Sequence variants of a nanobody designed against SecD

The target is the preprotein translocase subunit SecD from Pseudomonadota.

Target sequence, possibly a single domain: MKAQDLLPDNVNKGHFNNIEVRKGTVGAFLINAKVWLDSTSSTIQRHEAEQDIIEAIPALRALGLFDILDVREHALKALIQSQ

Starting nanobody, numbered sequentially along the chain: EVQLVESGGGVVQPGGSLRLSCAASGFTFNKSLMYWYRQAAGIERELIASIISSGSADYVKSVKGRFTISRDNSENTMYLQMNSLRAEDTGLYYCAKRAPNIGALRRPGEPREFYWGQGTLVTVSS

The predicted pose of the binder on its target:
Amino acid sequence: MKAQDLLPDNVNKGHFNNIEVRKGTVGAFLINAKVWLDSTSSTIQRHEAEQDIIEAIPALRALGLFDILDVREHALKALIQSQ
Amino acid sequence: EVQLVESGGGVVQPGGSLRLSCAASGFTFNKSLMYWYRQAAGIERELIASIISSGSADYVKSVKGRFTISRDNSENTMYLQMNSLRAEDTGLYYCAKRAPNIGALRRPGEPREFYWGQGTLVTVSS
């Protein structure tokens, strides 16, 4: 299965276990996690990245991401587990 | 439905203090980044402070050291303690919450969508 077989190029979202999931959800999670962990990020950048991580968790769980992969970063893992 | 209701505004003399409240409902407050904005007449709304769910706060330079944002997650309420008030602090004060953006990257230059309260008026005059 290729990416376009799951979500065609002209479709930006789909449903997985009745949860709406947007194209690029995993990529956005990784980018926000990097900002959140980066010691050079401003406080507001870190706050907004944290909020975006939290809001993505239902979609990431609906995709089964954490059923297959584990988060190595202890602080990030703790944040996700607290949700 | 998301509802944000500000209160505690009033008339105060320069150097005085005022405490604003924002009562929130219709969303999971204890997991939400919250903001205070203000708007003087004829000017765009400006961010003044933000607070994440754990209580970590950020402030713009003009209010840092004078204003304190806080939250009570058990009461679904955010506060703004305003000390050493000045005439330039006069304006309509709004609490705000981002509209959800699940799974999407925010593009450079894309406007951030918010839910707003109706605002509470703060007047600093002698």

All structures and binding effects here are model predictions, so experiments might show something different.

The first trial is D58G+R106A, following which the target is predicted to be bound far better than by the starting nanobody. The starting design has no reliable pose, whereas the variant places Gly58, in CDR2, lightly against target Thr43, Ile44 and His47. In CDR3, Ala106 rests on target Asp52 and hydrogen-bonds through its backbone to target Asn32. Removing two charged side chains may let the loops settle closer, although neither mutation can be credited alone. Both are carried forward.

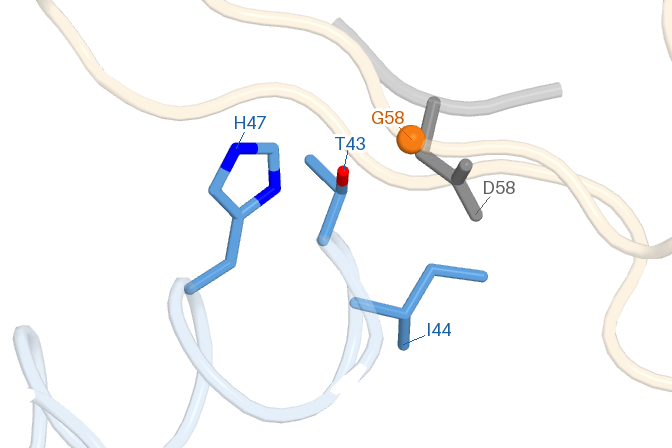
D58G beside target Thr43, Ile44 and His47, with the old side chain in gray, the new residue in orange and target residues in blue. These views use one predicted model apiece and draw its polar contacts as dashes; the text goes by what most predictions agree on, which may be fewer bonds.

When S50Y is applied, binding is expected to weaken. Binder Ser50 hydrogen-bonds to target His47, and tyrosine keeps such a bond while adding packing against target Ile44 and His47. The pose shifts, however. New hydrogen bonds form to target Gln51, but binder Leu33, Tyr35 and Leu47 lose their packing on target His47, Glu48 and Ile44, respectively. The ring seems to fit only by displacing its neighbors.

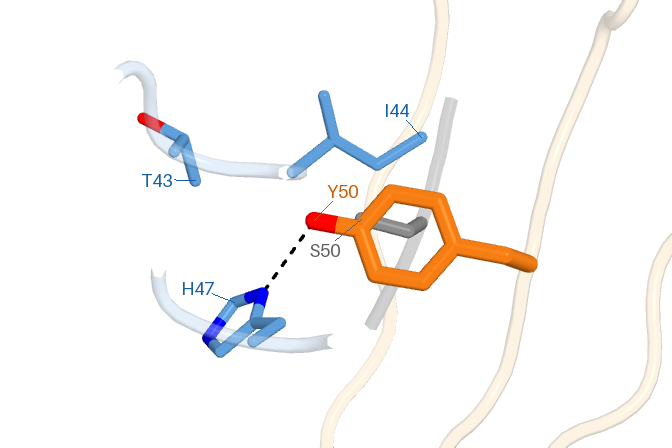
S50Y beside target Thr43, Ile44 and His47.

Next to the best design so far, the R112Y variant is predicted to bind about equally well. The salt bridge from binder Arg112 to target Asp52 gives way to a hydrogen bond and packing, while binder Ala106 loses its contacts with target Asn32 and Asp52. Gains and losses apparently cancel, and arginine stays.

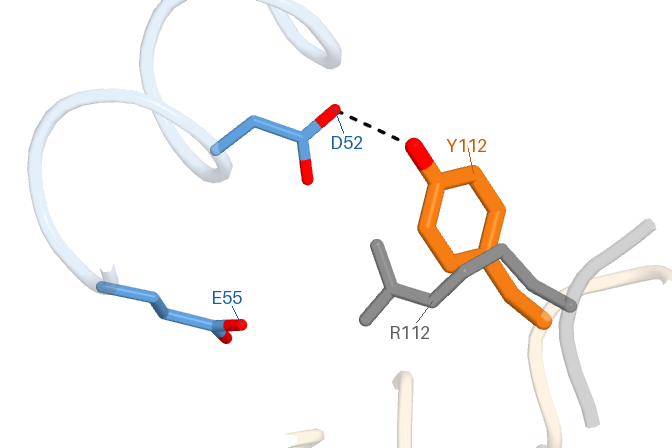
R112Y with target Asp52 and Glu55.

The modelled grip of the I51M+P108I variant loosens. Binder residue 51 only grazes target His47 in either form, but binder Pro108 lies against target Ile31, and its replacement finds no stable contact. Nearby binder Leu105 and Ala106 also lose contacts, suggesting that the rigid proline helps shape CDR3, though the two mutations are not separated.

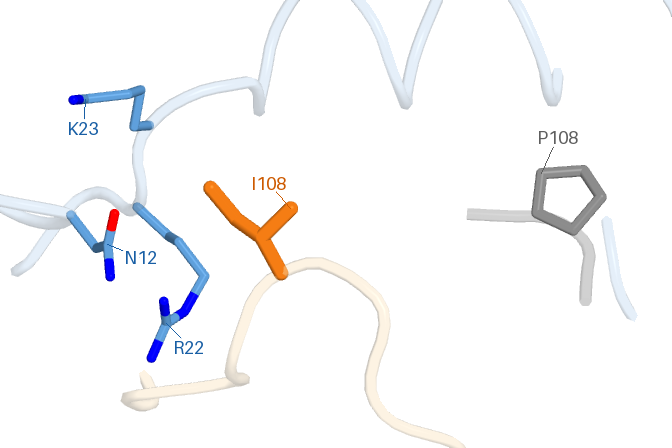
P108I with target Asn12, Arg22 and Lys23, the old binder overlaid on the new pose.

The expectation for L33F+Y35G is much weaker binding. In CDR1, Leu33 sits against target His47, Glu48 and Gln51, and Tyr35 both packs against and hydrogen-bonds to that glutamate. With one side chain enlarged and the other removed, the nanobody can no longer be placed reliably, perhaps because its fit to this helix is spoiled.

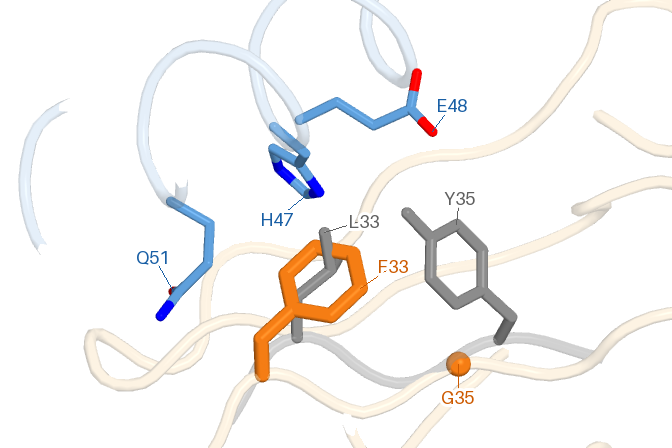
L33F+Y35G with target His47, Glu48 and Gln51.

Following N101L, the target is predicted to be bound about as well as by the best design so far. Binder Asn101 merely brushes target Glu55, and leucine has no lasting contact, so little seems at stake locally. Elsewhere, gains including backbone hydrogen bonds to target Gln51 accompany lost packing on target Arg22. The mutation is not kept.

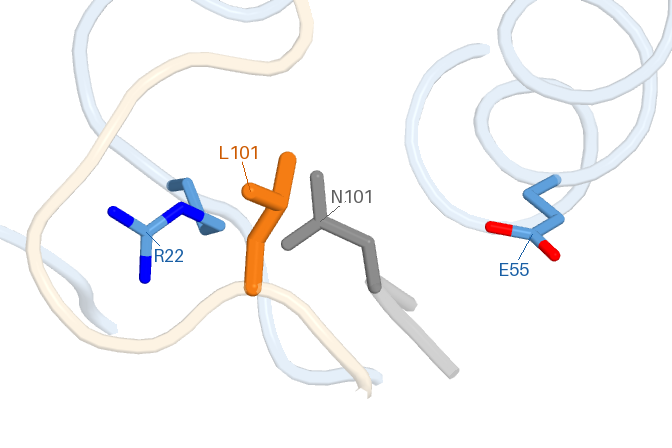
N101L with target Arg22 and Glu55.

When G58P is applied, predicted binding weakens sharply. Binder Gly58 skims target Thr43, Ile44 and His47, while proline yields no dependable pose. The starting design, with aspartate here, also lacks one, so this site may need the small size or backbone freedom of glycine.

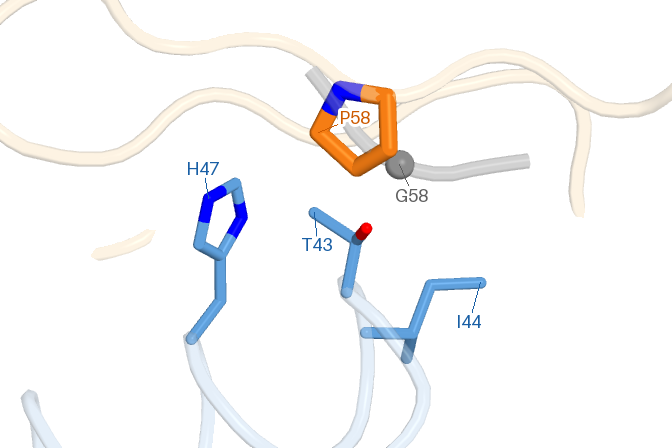
G58P beside target Thr43, Ile44 and His47.

Next to the best design so far, the L33H variant is computed to bind worse. Histidine keeps the leucine's packing on target Gln51 and adds a hydrogen bond to target Glu50, but gives up target His47 and Glu48. The pose shifts, and binder Tyr35 also loses its hold on Glu48. The new polar contact appears to be poor compensation for leucine's broader nonpolar fit.

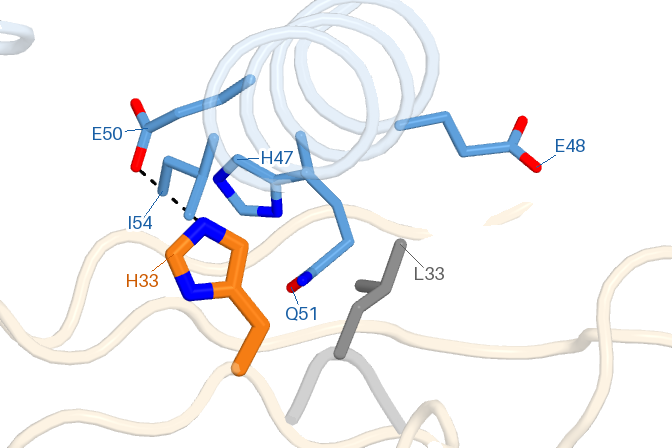
L33H with target His47, Glu48, Glu50, Gln51 and Ile54.

The predicted grip of the I102K variant neither tightens nor loosens appreciably. Binder Ile102 is only just in reach of target Glu20 and Glu55, and lysine is similarly marginal beside target Glu20 and Arg22. The added positive charge forms no salt bridge with the glutamate, which may be why it brings no benefit. Isoleucine stays.

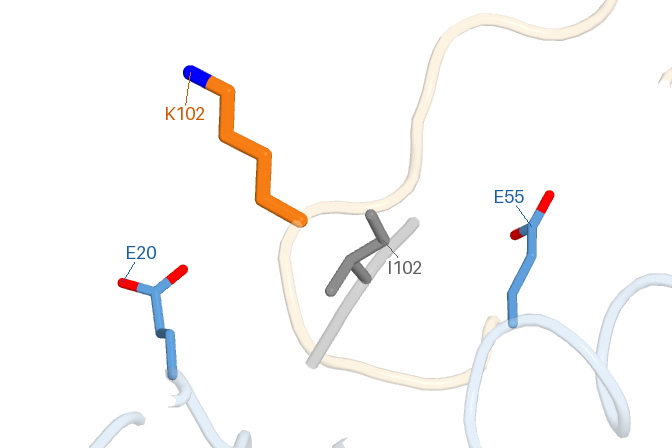
I102K with target Glu20 and Glu55.

L33T+L105N is expected to weaken binding greatly. Binder Leu33 covers target His47, Glu48 and Gln51, and binder Leu105 lies across target Arg22, Gly24 and Ala28. With polar residues at both sites, no trustworthy pose remains. Burying polar groups without partners is costly and could be the cause, but either mutation might be responsible.

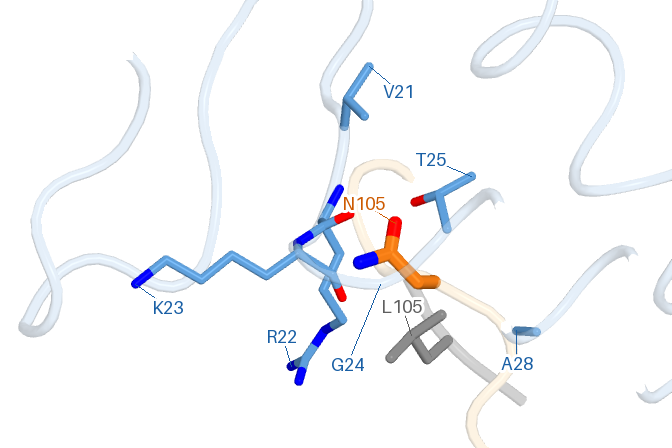
L105N with target Arg22, Gly24, Thr25 and Ala28, the variant overlaid on the earlier design's pose.

Following L105A, the target is predicted to be bound better than by the best design so far. Alanine still rests on target Arg22 but gives up the leucine's packing on target Gly24 and Ala28. The gains lie elsewhere: the backbone of binder Lys31 hydrogen-bonds to target Gln51, and binder Arg98 settles against target Glu48 and bonds to its backbone. A shorter side chain may let the nanobody seat more snugly on the helix. L105A is carried forward.

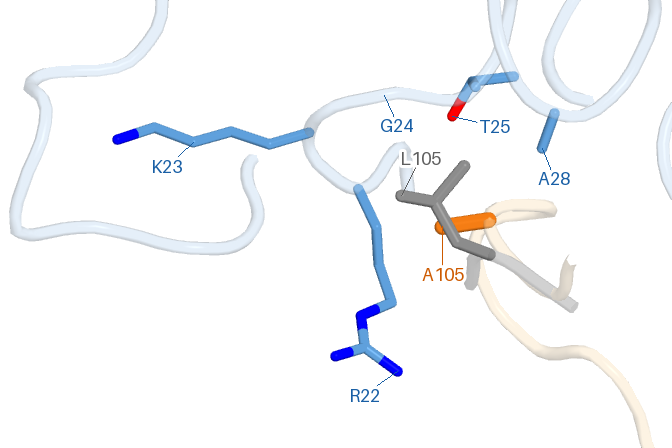
L105A with target Arg22, Lys23, Gly24, Thr25 and Ala28.

When S50A+I102T is applied, modelled binding becomes far weaker. Alanine at binder position 50 touches target Ile44 but lacks the hydroxyl that bonded to target His47. Binder Ile102, which by now packs against target Glu20, becomes a threonine that only brushes it and Arg22. Binder Lys31 and Leu33 also lose contacts with target Gln51. The missing hydroxyl is a plausible cause, although its effect is not isolated.

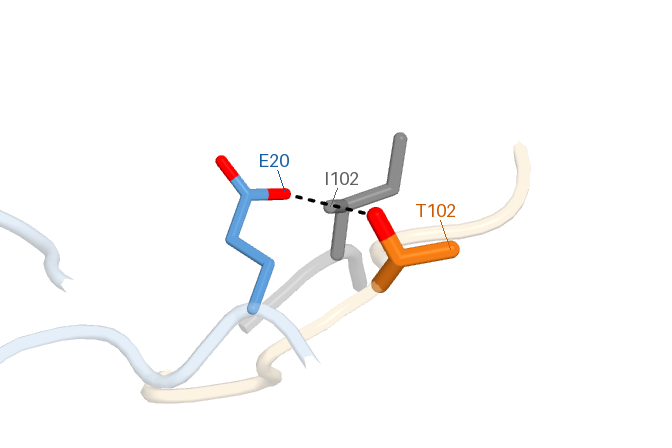
I102T beside target Glu20.

Next to the best design so far, the L33N variant is predicted to bind far worse. Where leucine lay against target His47, Glu48 and Gln51, asparagine leaves the nanobody without a credible pose. The two side chains branch alike but differ in polarity, so this single mutation suggests that the site needs a nonpolar surface, even though the target residues it meets are polar.

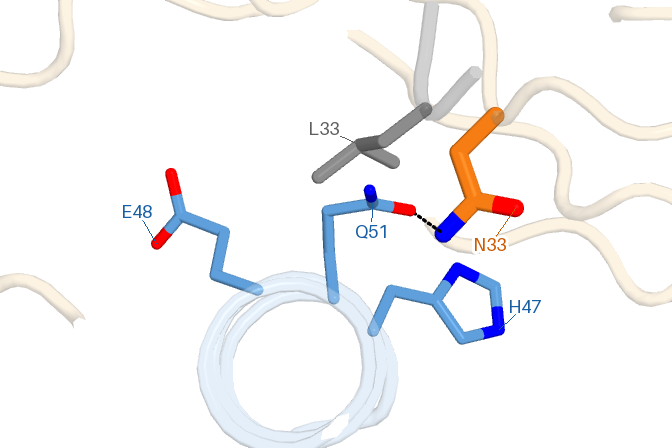
L33N with target His47, Glu48 and Gln51.

The computed grip of the I52L variant tightens. Both isomers lean on target His47, so the local contact does not explain the gain. In CDR3, however, Asn101 acquires a hydrogen bond to the backbone of target Asp52, and Ala104 comes to rest on target Thr25. Moving the side-chain branch away from the backbone may subtly adjust how the nanobody sits. I52L is carried forward.

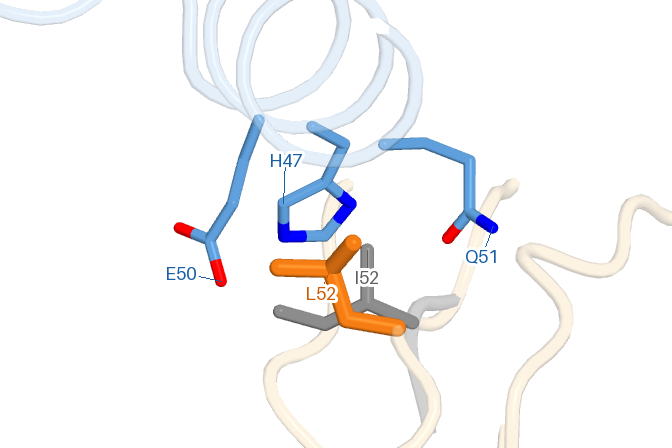
I52L with target His47, Glu50 and Gln51.

The expectation for S56H+P108W is weaker binding. Histidine preserves the hydrogen bonds of binder Ser56 to target His47 but not its packing. Binder Pro108 now spans target Ile31, Asn32 and Val35, whereas tryptophan, for all its size, meets only Ile31. Binder Arg98 and Asn101 also lose their bonds to the target backbone, so the added bulk at one site or both probably disturbs the fit.

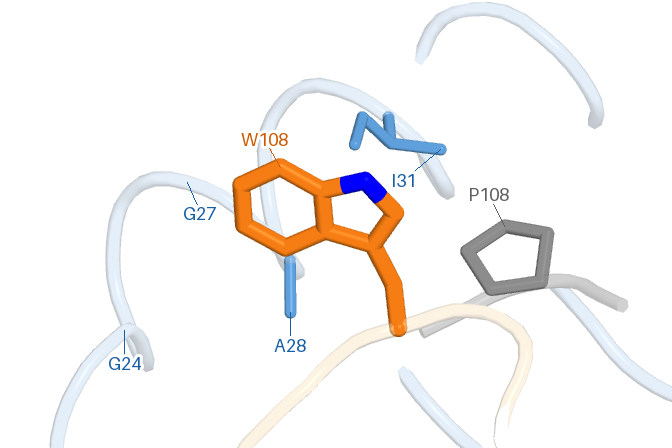
P108W with target Gly24, Gly27, Ala28 and Ile31, the old binder overlaid on the new pose.

Following S50R+Y59M, the target is predicted to be bound far worse than by the best design so far. Binder Ser50 hydrogen-bonds to target His47 and binder Tyr59 only skims target Ile44, but the variant cannot be placed with any certainty. Arginine may be too large for position 50, as tyrosine seemed to be, although Y59M could also contribute.

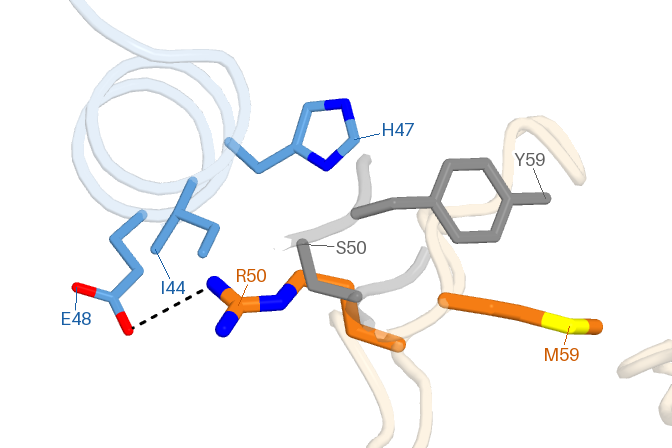
S50R+Y59M with target Ile44, His47 and Glu48.

When I51S+P108W is applied, binding is expected to weaken severely. Tryptophan again keeps only target Ile31 of the proline's partners, and binder Arg98 and Asn101 again lose their bonds to the target backbone. Binder residue 51 hardly reaches target His47 before or after, so these contacts do not explain why the loss is larger this time. Serine may deprive CDR2 of internal hydrophobic support.

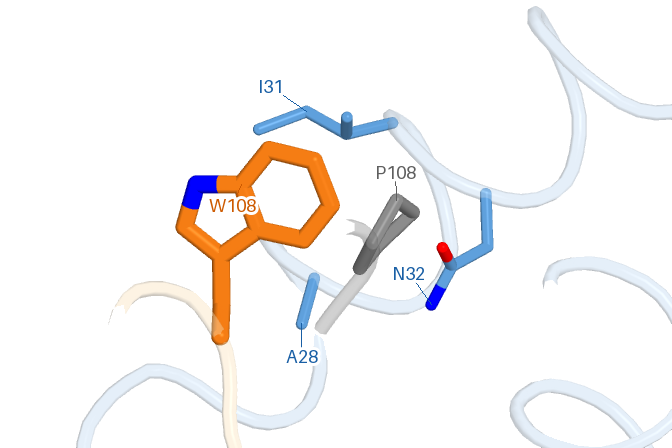
P108W with target Ala28, Ile31 and Asn32, the old binder overlaid on the new pose.

Next to the best design so far, the A105G variant is computed to bind worse. Binder Ala105 packs against target Arg22, while glycine merely grazes target Arg22, Thr25 and Ala28. Binder Arg98 lets go of target Glu48, and binder Asn101 of target Asp52. Since both leucine and glycine fare worse than alanine, a methyl group seems enough to keep the contact and steady the loop without crowding it.

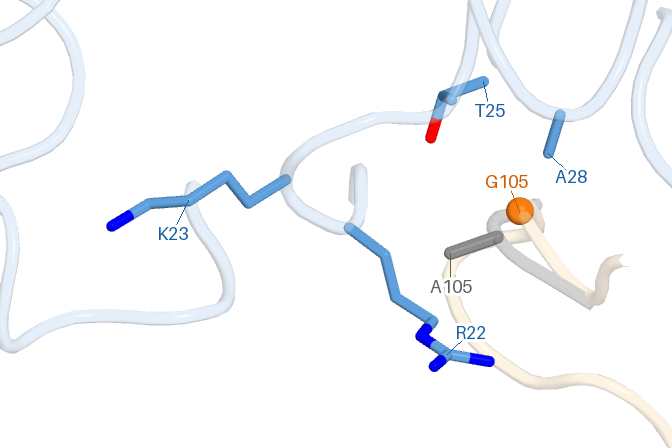
A105G with target Arg22, Lys23, Thr25 and Ala28.

The best design overall carries I52L+D58G+L105A+R106A. It has a confidently modelled interface and is predicted to bind far better than the starting nanobody.

Final sequence: EVQLVESGGGVVQPGGSLRLSCAASGFTFNKSLMYWYRQAAGIERELIASILSSGSAGYVKSVKGRFTISRDNSENTMYLQMNSLRAEDTGLYYCAKRAPNIGAAARPGEPREFYWGQGTLVTVSS

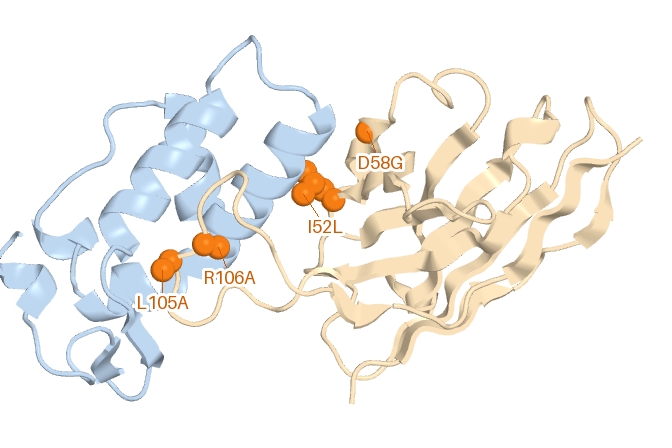
The whole final complex, with the target in pale blue, the binder in pale orange and the side chains that differ from the start as orange spheres.

The predictions favor a binder that fits closely along the target helix bearing Ile44, His47, Glu48, Gln51 and Asp52. On the binder, this means leucine at positions 33 and 52, framework Leu47 against target Ile44, Tyr35 bonded to target Glu48, and small hydroxyl side chains at 50 and 56 directed at target His47, with glycine at 58. Binder Arg98 and Arg112 pair with target Asp52, although tyrosine serves about as well at 112. Where CDR3 crosses target Arg22 and the helix from Thr25 to Val35, compact nonpolar residues are preferred: alanine at 105 and, on the evidence of paired mutations only, alanine at 106 and proline at 108. Binder positions 101 and 102 each tolerate a substitution, at least in a design where their contacts are marginal. The predictions disfavor polar residues at 33, bulky ones at 50, proline at 58 and glycine at 105, and every variant that replaces Tyr35, Ile51 or Pro108 also fares worse, though always alongside a second mutation.